How can a binder grip a surface where greasy side chains, exposed backbone and charged groups lie side by side? The target here, a glutaredoxin from Candidatus Woesearchaeota, poses that problem to a nanobody. Every structure and outcome below is a computed prediction of the interface, and none is a laboratory measurement.

Target sequence: MTLITLYTTKGCTKCPAAKKLCREVAEETGSGYEEVDLEEHMIEALQRQIASAPTIVINREVAFRSVVPTKQELMSKIKELSR

Starting nanobody: DVQLVESGGGLVQAGGSLRLSCAASGFTFSDYGMYWGRQAPGKGREWVSGIGRSGRITAYASSVKGRFTISRDNAKNTLYLQMNNLKPEDTALYYCVKFGLDDDDDDDDDGGFGYWGQGTQVTVSS

This is the structural model for those sequences.
Amino acid sequence: MTLITLYTTKGCTKCPAAKKLCREVAEETGSGYEEVDLEEHMIEALQRQIASAPTIVINREVAFRSVVPTKQELMSKIKELSR
Amino acid sequence: DVQLVESGGGLVQAGGSLRLSCAASGFTFSDYGMYWGRQAPGKGREWVSGIGRSGRITAYASSVKGRFTISRDNAKNTLYLQMNNLKPEDTALYYCVKFGLDDDDDDDDDGGFGYWGQGTQVTVSS
């Protein structure tokens, strides 16, 4: 089962679009979805080399940093990392 | 504009100590987490130590845990890194970095490490 984790933070102008995209893709793929506040979880984020939002992690791999991918890009990355 | 000015680097013998400072301006320092990164010649950038906006939460890379101490003084808009028991492998250009939101130029792909300062060189001789 694939898990999509979106790192977000307050004041992030791209994050509303990232949240919408990740929720849609999670529903369509049957993936889990969680949001993590970057500043509240700074230690975990730095340990994973995540320092900005939006950052999309699929399972345990950072897939997209500081960018909102297209739906196709996100779907393709999920397929790649689920196998 | 956001400015981060590092200082306190230098040449030191192995086992020695240095205290780095980072003076911040152009943003509300107390609203952001900060971290120190470094880059050794011929190597990629790596994070060293991070600190939350209030100073309560700290993080250290395993290679520096127990030797380095990060701190901040929000009244002075200053970030610090106390480095003890320095080793030759600590030789690098050290940068202070704003954690969280990128600046208003969000077209940059900086690998998720945020805004970078100019850096201060630390050279540890054996």
């Amino acid at each position: 089962m694939t898990l999509i984790t979106l790192y977000t933070t307050k004041g992030c102008t791209k994050c509303p679009a990232a949240k919408k995209l990740c929720r849609e893709v999670a529903e369509e793929t049957g993936s889990g979805y969680e949001e993590v506040d970057l500043e509240e979880h700074m230690i975990e984020a730095l340990q994973r080399q995540i320092a900005s939002a939006p950052t999309i992690v699929i399972n345990r791999e950072v897939a997209f940093r500081s960018v909102v991918p297209t739906k196709q890009e996100l779907m393709s990355k999920i397929k790649e990392l689920s196998r | 504009d956001v400015q981060l000015v590092e200082s306190g680097g230098g040449l030191v013998q192995a086992g020695g100590s240095l205290r780095l400072s980072c003076a911040a301006s152009g943003f509300t320092f107390s609203d952001y987490g900060m971290y120190w990164g470094r880059q050794a010649p011929g190597k990629g950038r790596e994070w060293v130590s991070g600190i939350g906006r209030s100073g309560r939460i700290t993080a250290y890379a395993s290679s520096v845990k127990g030797r380095f101490t990060i701190s901040r003084d929000n009244a002075k808009n200053t970030l610090y890194l106390q480095m003890n028991n320095l080793k030759p492998e600590d030789t690098a250009l050290y940068y202070c970095v704003k954690f969280g939101l990128d600046d208003d130029d969000d077209d940059d792909d900086d690998g998720g490490f945020g805004y970078w300062g100019q850096g201060t060189q630390v050279t540890v001789s054996s």

Numbering runs sequentially along each chain, without an antibody scheme. In the starting model, the binder's Y35, W47, I57, A59 and F99 cover a helical patch that includes the target's M42, I43 and L46. The binder's R53 pairs with target E39, while CDR3 reaches the target loops around C12, A51 and R65. All edits are to the binder.

## Positions 51, 52, 110 and 111

Would I51->S/G52->Y/D110->E/G111->S be preferred over the starting design? No, the start is predicted to bind better.

The variant has no reliable placement on the target. Originally, binder I51 and G52 graze target M42, D110 grazes target S66, and the backbone of G111 hydrogen-bonds to target R65. Tyrosine may crowd the space beside M42, but the simultaneous edits obscure the cause.

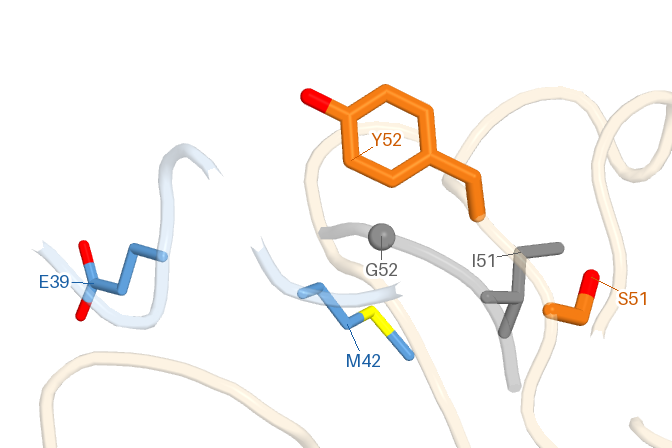
G52->Y and I51->S near target E39 and M42, with old side chains gray, new ones orange and target residues blue. Each close-up shows one of several predicted models, with close polar atoms joined by dashes; the text goes by what most predictions agree on, which may be fewer bonds.

## Positions 52 and 114

Up, down or flat: predicted binding after G52->P/G114->S? Flat.

The compact proline ring rests against target M42, which glycine only brushed, and position 114 makes no lasting contact either way. Binder G33 gains a backbone hydrogen bond to target E39, while Y35 loses contact with target L46. These changes may offset each other, and the starting design stays.

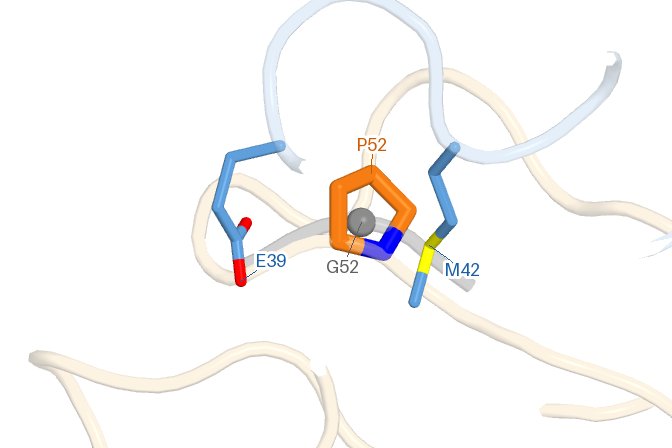
G52->P near target E39 and M42.

## Positions 52, 57, 101 and 106

Does G52->Y/I57->V/L101->G/D106->E strengthen, weaken or preserve binding? It weakens it, by this estimate.

The model finds no convincing arrangement. Glycine removes the leucine side chain that lay against target T9, G11 and C12, valine shortens the residue touching target I43, and tyrosine again adds bulk at 52. Any of these could matter, whereas D106 had no steady contact to lose.

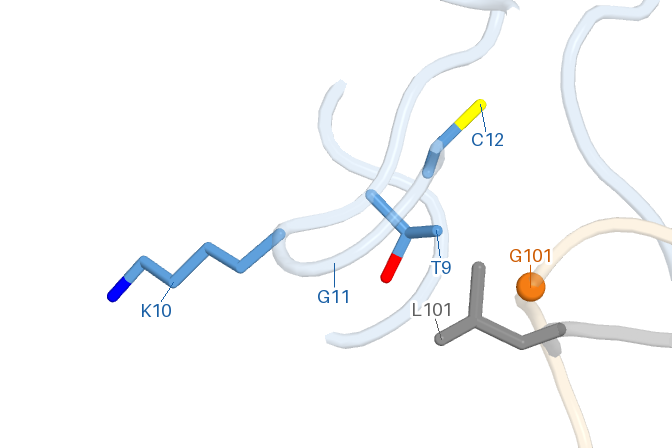
L101->G near target T9, K10, G11 and C12.

## Positions 52, 99, 101 and 111

Would G52->F/F99->Y/L101->F/G111->E engage the target better? No, the prediction favors the starting design.

Again the placement is uncertain. Binder F99 sat among target L38, M42, L46 and A51, a nonpolar setting that may not suit a hydroxyl. Every variant with an aromatic ring at 52 has fared worse, which suggests limited room, though none tests that edit alone.

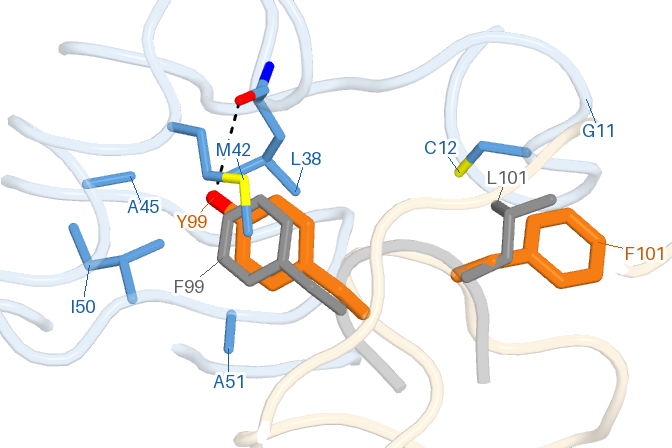
F99->Y and L101->F near target G11, C12, L38, M42 and A51.

## Positions 33, 35, 100 and 101

Does predicted binding go up, down or stay flat after G33->M/Y35->N/G100->R/L101->I? Up, and all four edits enter the best design so far.

The nanobody shifts its position. Methionine lies against target L38, E39 and M42, where glycine made no steady contact. R100 keeps the backbone hydrogen bond to target A51, adds one to A53 and leans on S52. I101 retains target T9 and C12, and binder D102 now meets C12 and the backbone of T13.

Some contact is lost: N35 only skims target L46, where tyrosine covered L46 and A51, and F99 leaves target M42. The added nonpolar cover and backbone pairing plausibly outweigh this, but no single edit can take the credit.

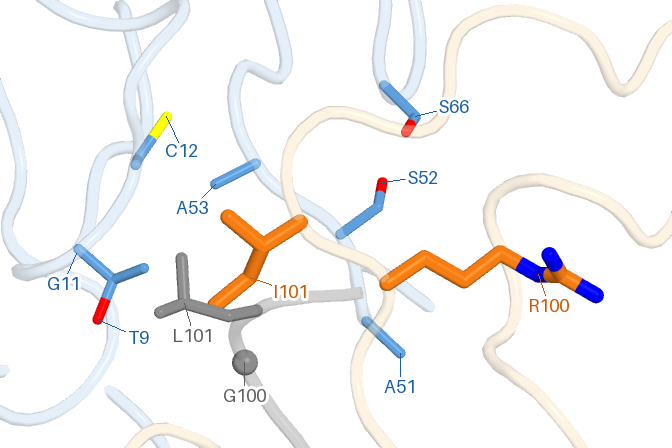
L101->I and G100->R near target T9, C12, A51, S52 and A53.

## Position 114

What is the best estimate for G114->W: stronger, weaker or unchanged binding? Much weaker.

Binder G114 lightly touches target A51, and with tryptophan no dependable complex emerges. Serine was tolerated here in an earlier variant, so the likelier problem is that the large ring crowds the interface or disturbs CDR3.

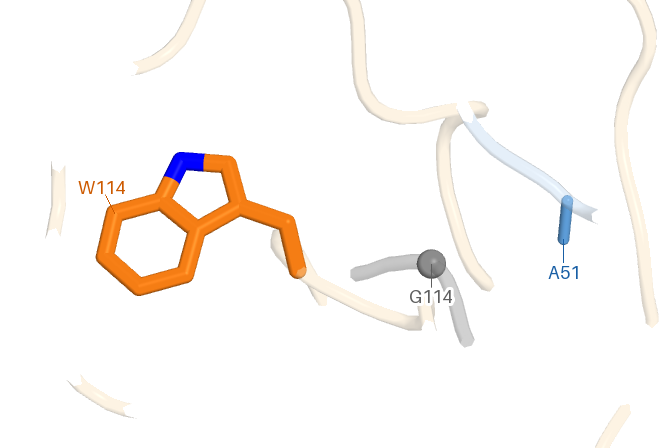
G114->W near target A51.

## Positions 102 and 104

Would D102->N/D104->G be preferred over the best design so far? No, it is predicted to bind less well.

Binder D102 nestles against target C12, T13 and K14, hydrogen-bonding to T13 and to the backbones of T13, K14 and A53. Asparagine keeps most of this but loses K14, although binder D103 gains a backbone hydrogen bond to that lysine. Position 104 only grazes K14 in either form. Both edits remove negative charge near a lysine and the start of a helix, where carboxylates are often favorable, which may explain the decline.

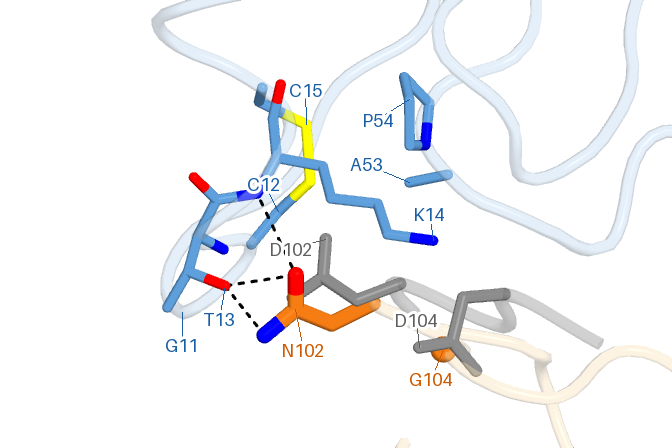
D102->N and D104->G near target C12, T13, K14 and A53.

## Position 101

Up, down or flat after I101->G? Far down, in the prediction.

Isoleucine fits against target T9 and C12, and without it the model cannot settle on a binding position. This lone edit shows that the residue matters, probably by filling nonpolar space and perhaps by stiffening the loop.

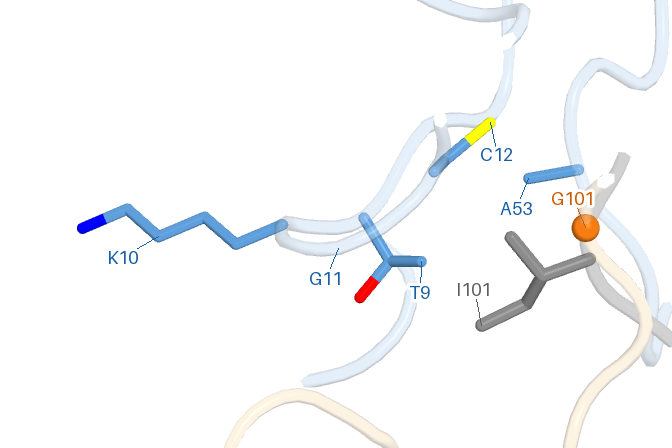
I101->G near target T9, G11 and C12.

## Positions 31, 53, 101 and 113

Is D31->S/R53->S/I101->S/F113->D expected to strengthen, weaken or preserve binding? To weaken it greatly.

No trustworthy placement remains. Binder R53 had contacted target K10 and E39, F113 had rested on target Q49 and R65, and D31 had no regular partner. A small polar residue at 101 is a plausible culprit given the glycine result, but the edits cannot be separated here.

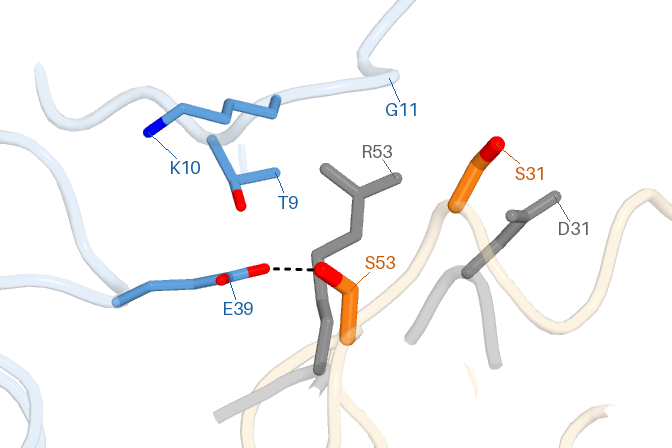
R53->S and D31->S near target K10 and E39.

## Position 113

Would F113->D alone be favored for engaging the target? Yes, it is predicted to bind better and becomes the best design so far.

Phenylalanine simply lay against target Q49 and R65. Aspartate forms a salt bridge with R65, hydrogen-bonds to S52 and to the backbones of A51 and S52, and sits close to I50. A carboxylate seems to satisfy polar groups that the ring could not. An edit from a losing combination can thus help by itself.

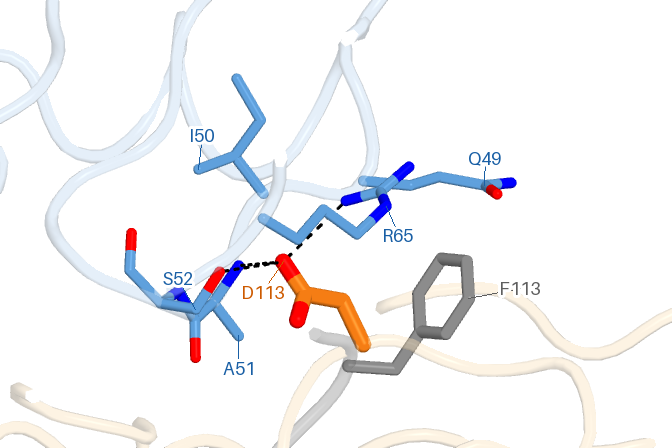
F113->D near target Q49, I50, A51, S52 and R65.

## Positions 33, 100, 101 and 113

Which way does predicted binding move after M33->N/R100->H/I101->M/D113->Y? Sharply down.

The model yields no credible complex. Tyrosine gives up the charge that paired with target R65, and asparagine puts a shorter, polar group beside target L38 and M42. The side chains meeting target S52 and C12 also change shape, so the blame may be shared.

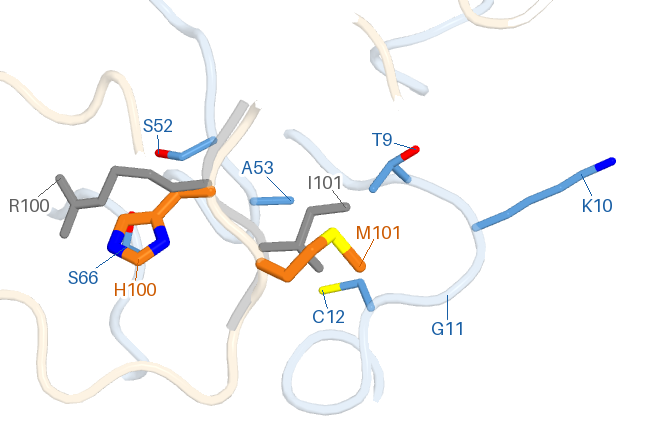
I101->M and R100->H near target T9, C12, S52 and A53.

## Position 112

Does G112->D strengthen, weaken or preserve binding? It preserves it, by this estimate.

Neither residue makes steady contact with the target, so the added charge appears to have no partner. The edit is not kept at this point.

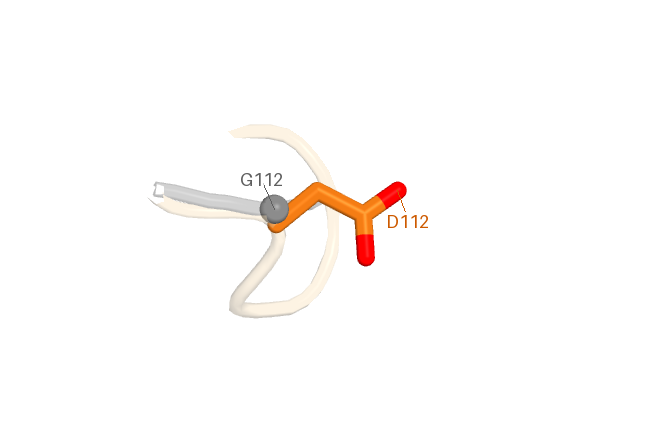
G112->D, with no target residue close enough to be drawn.

## Positions 35 and 112

Would N35->Y/G112->D be preferred over the best design so far? Yes, it is predicted to bind far better, and both edits carry forward.

The restored tyrosine spans target L46 and A51, while asparagine reached only L46. Binder W47 also gains contact with target I43, and D103 a backbone hydrogen bond to target K14. D112 still has no steady partner and made little difference alone, so tyrosine probably supplies the gain by covering more nonpolar surface. The earlier winning combination may have improved despite Y35->N.

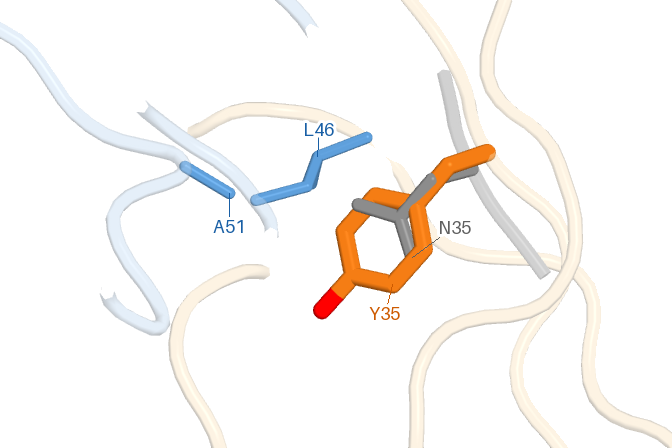
N35->Y near target L46 and A51.

## Positions 53, 102, 103 and 114

Up, down or flat: modelled binding after R53->F/D102->F/D103->S/G114->I? Down, by a wide margin.

The nanobody shifts. F53 touches target K10 and E39 but cannot keep the salt bridge to E39. F102 loses the aspartate's hydrogen bonds and merely brushes target G11 and C12. S103 drops the bond to target K14, and I114 has no steady contact. Binder W47 and R100 lose contacts too, suggesting that the disruption spreads across the interface.

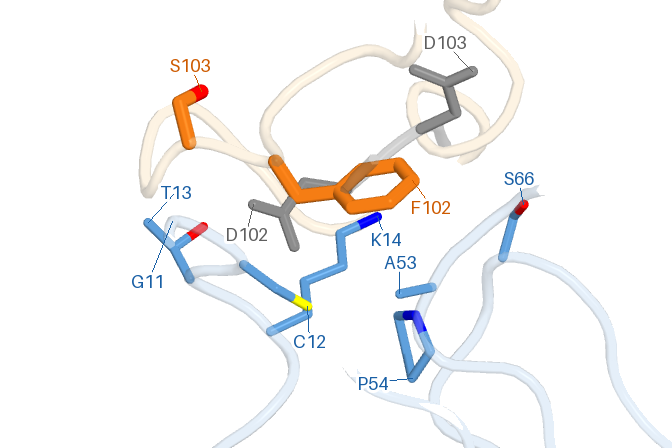
D102->F and D103->S near target G11, C12, T13 and K14.

## Positions 99, 100, 102 and 106

Should we expect F99->W/R100->G/D102->F/D106->R to strengthen, weaken or preserve binding? The prediction is a large weakening.

W99 touches more of the target, adding M42 and A45. G100 keeps its backbone bonds but loses target S52, and R106 has no lasting partner. F102 finds target P54 and S66 through V68, while surrendering the hydrogen bonds to T13 and K14. Binder D103 and D113 also lose hydrogen bonds. The extra nonpolar contact apparently fails to repay the polar losses.

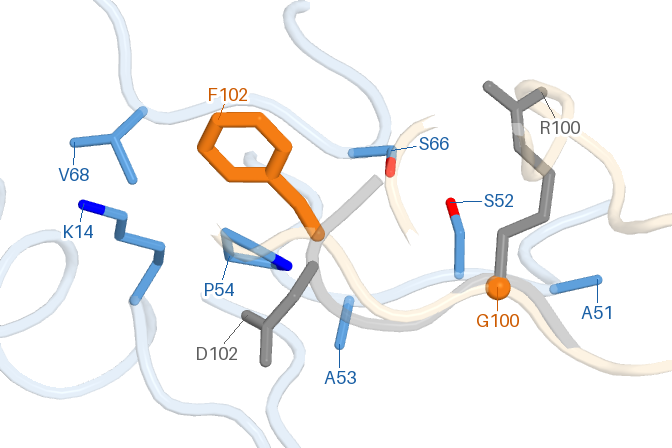
D102->F and R100->G near target K14, S52, A53, P54 and S66.

## Position 103

Would D103->Y engage the target better? No, the prediction finds little to choose between them.

The backbone at 103 trades a hydrogen bond to target K14 for bonds to target S66. Since both residues work through their backbones, the side chain may matter little. D103 stays.

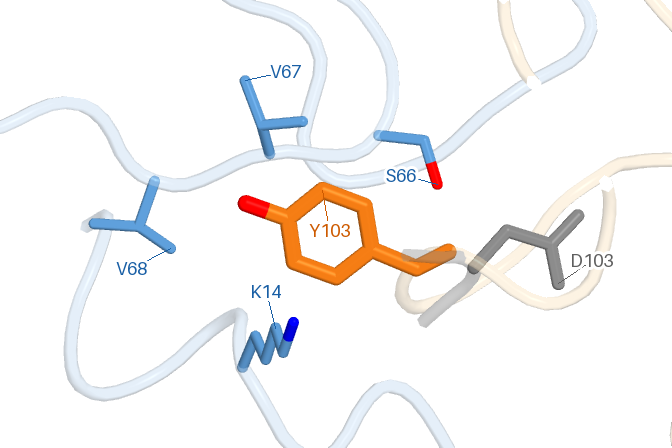
D103->Y near target K14, S66 and V67.

## Positions 51, 99, 101 and 113

Up, down or flat after I51->V/F99->I/I101->L/D113->N? Predicted binding falls steeply.

Position 51 still only grazes target M42. I99 keeps target A51 but lets go of L38 and L46, while L101 leaves target T9 and C12 for A53. N113 still hydrogen-bonds to target S52 and R65, but without a salt bridge. Binder W47 slides from target I43 and Q47 toward Q49 and A51. These conservative-looking edits seem to loosen several anchors together.

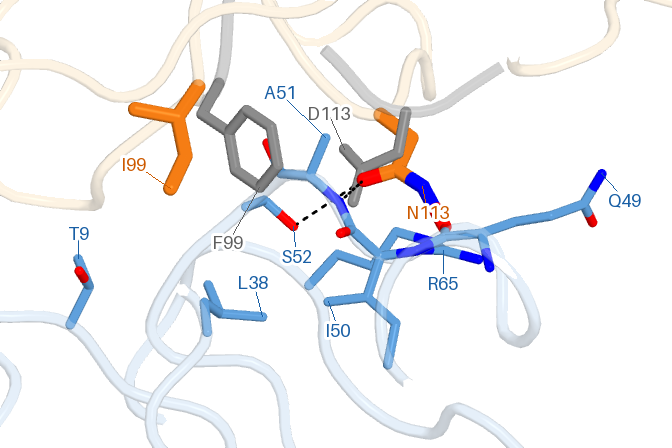
D113->N and F99->I near target L38, A51, S52 and R65.

## What this target wants

The overall best design is the one obtained with N35->Y/G112->D. It differs from the start by G33->M/G100->R/L101->I/G112->D/F113->D and is predicted to bind far better, with a confidently modelled interface.

Final nanobody: DVQLVESGGGLVQAGGSLRLSCAASGFTFSDYMMYWGRQAPGKGREWVSGIGRSGRITAYASSVKGRFTISRDNAKNTLYLQMNNLKPEDTALYYCVKFRIDDDDDDDDDGDDGYWGQGTQVTVSS

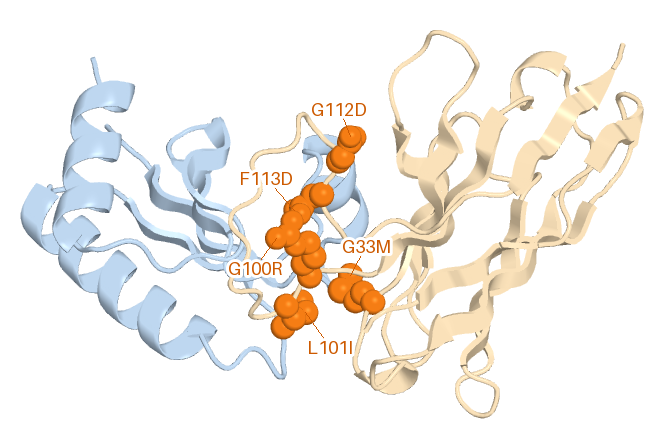
The final complex, with the target pale blue, the binder pale orange and side chains that differ from the start as orange spheres.

The predictions favor broad nonpolar cover over target L38, M42, I43, L46 and A51, supplied by binder M33, Y35, W47 and F99. They also favor isoleucine at 101 against target T9 and C12. Among these, the evidence is most direct for Y35 and I101.

Around that core, they favor well-placed polar partners. Binder D113 meets target R65 and the A51–S52 backbone, the clearest gain from a lone edit. D102 hydrogen-bonds to the target's T13–K14 backbone, R100 pairs backbone to backbone with target A51 and A53, and R53 forms a salt bridge with target E39. Positions 103 and 112 appear more forgiving.

The predictions argue against glycine at 101 and tryptophan at 114. Less certainly, because those edits came in groups, they also disfavor aromatic rings at 52 and the loss of aspartate at 102 or 113.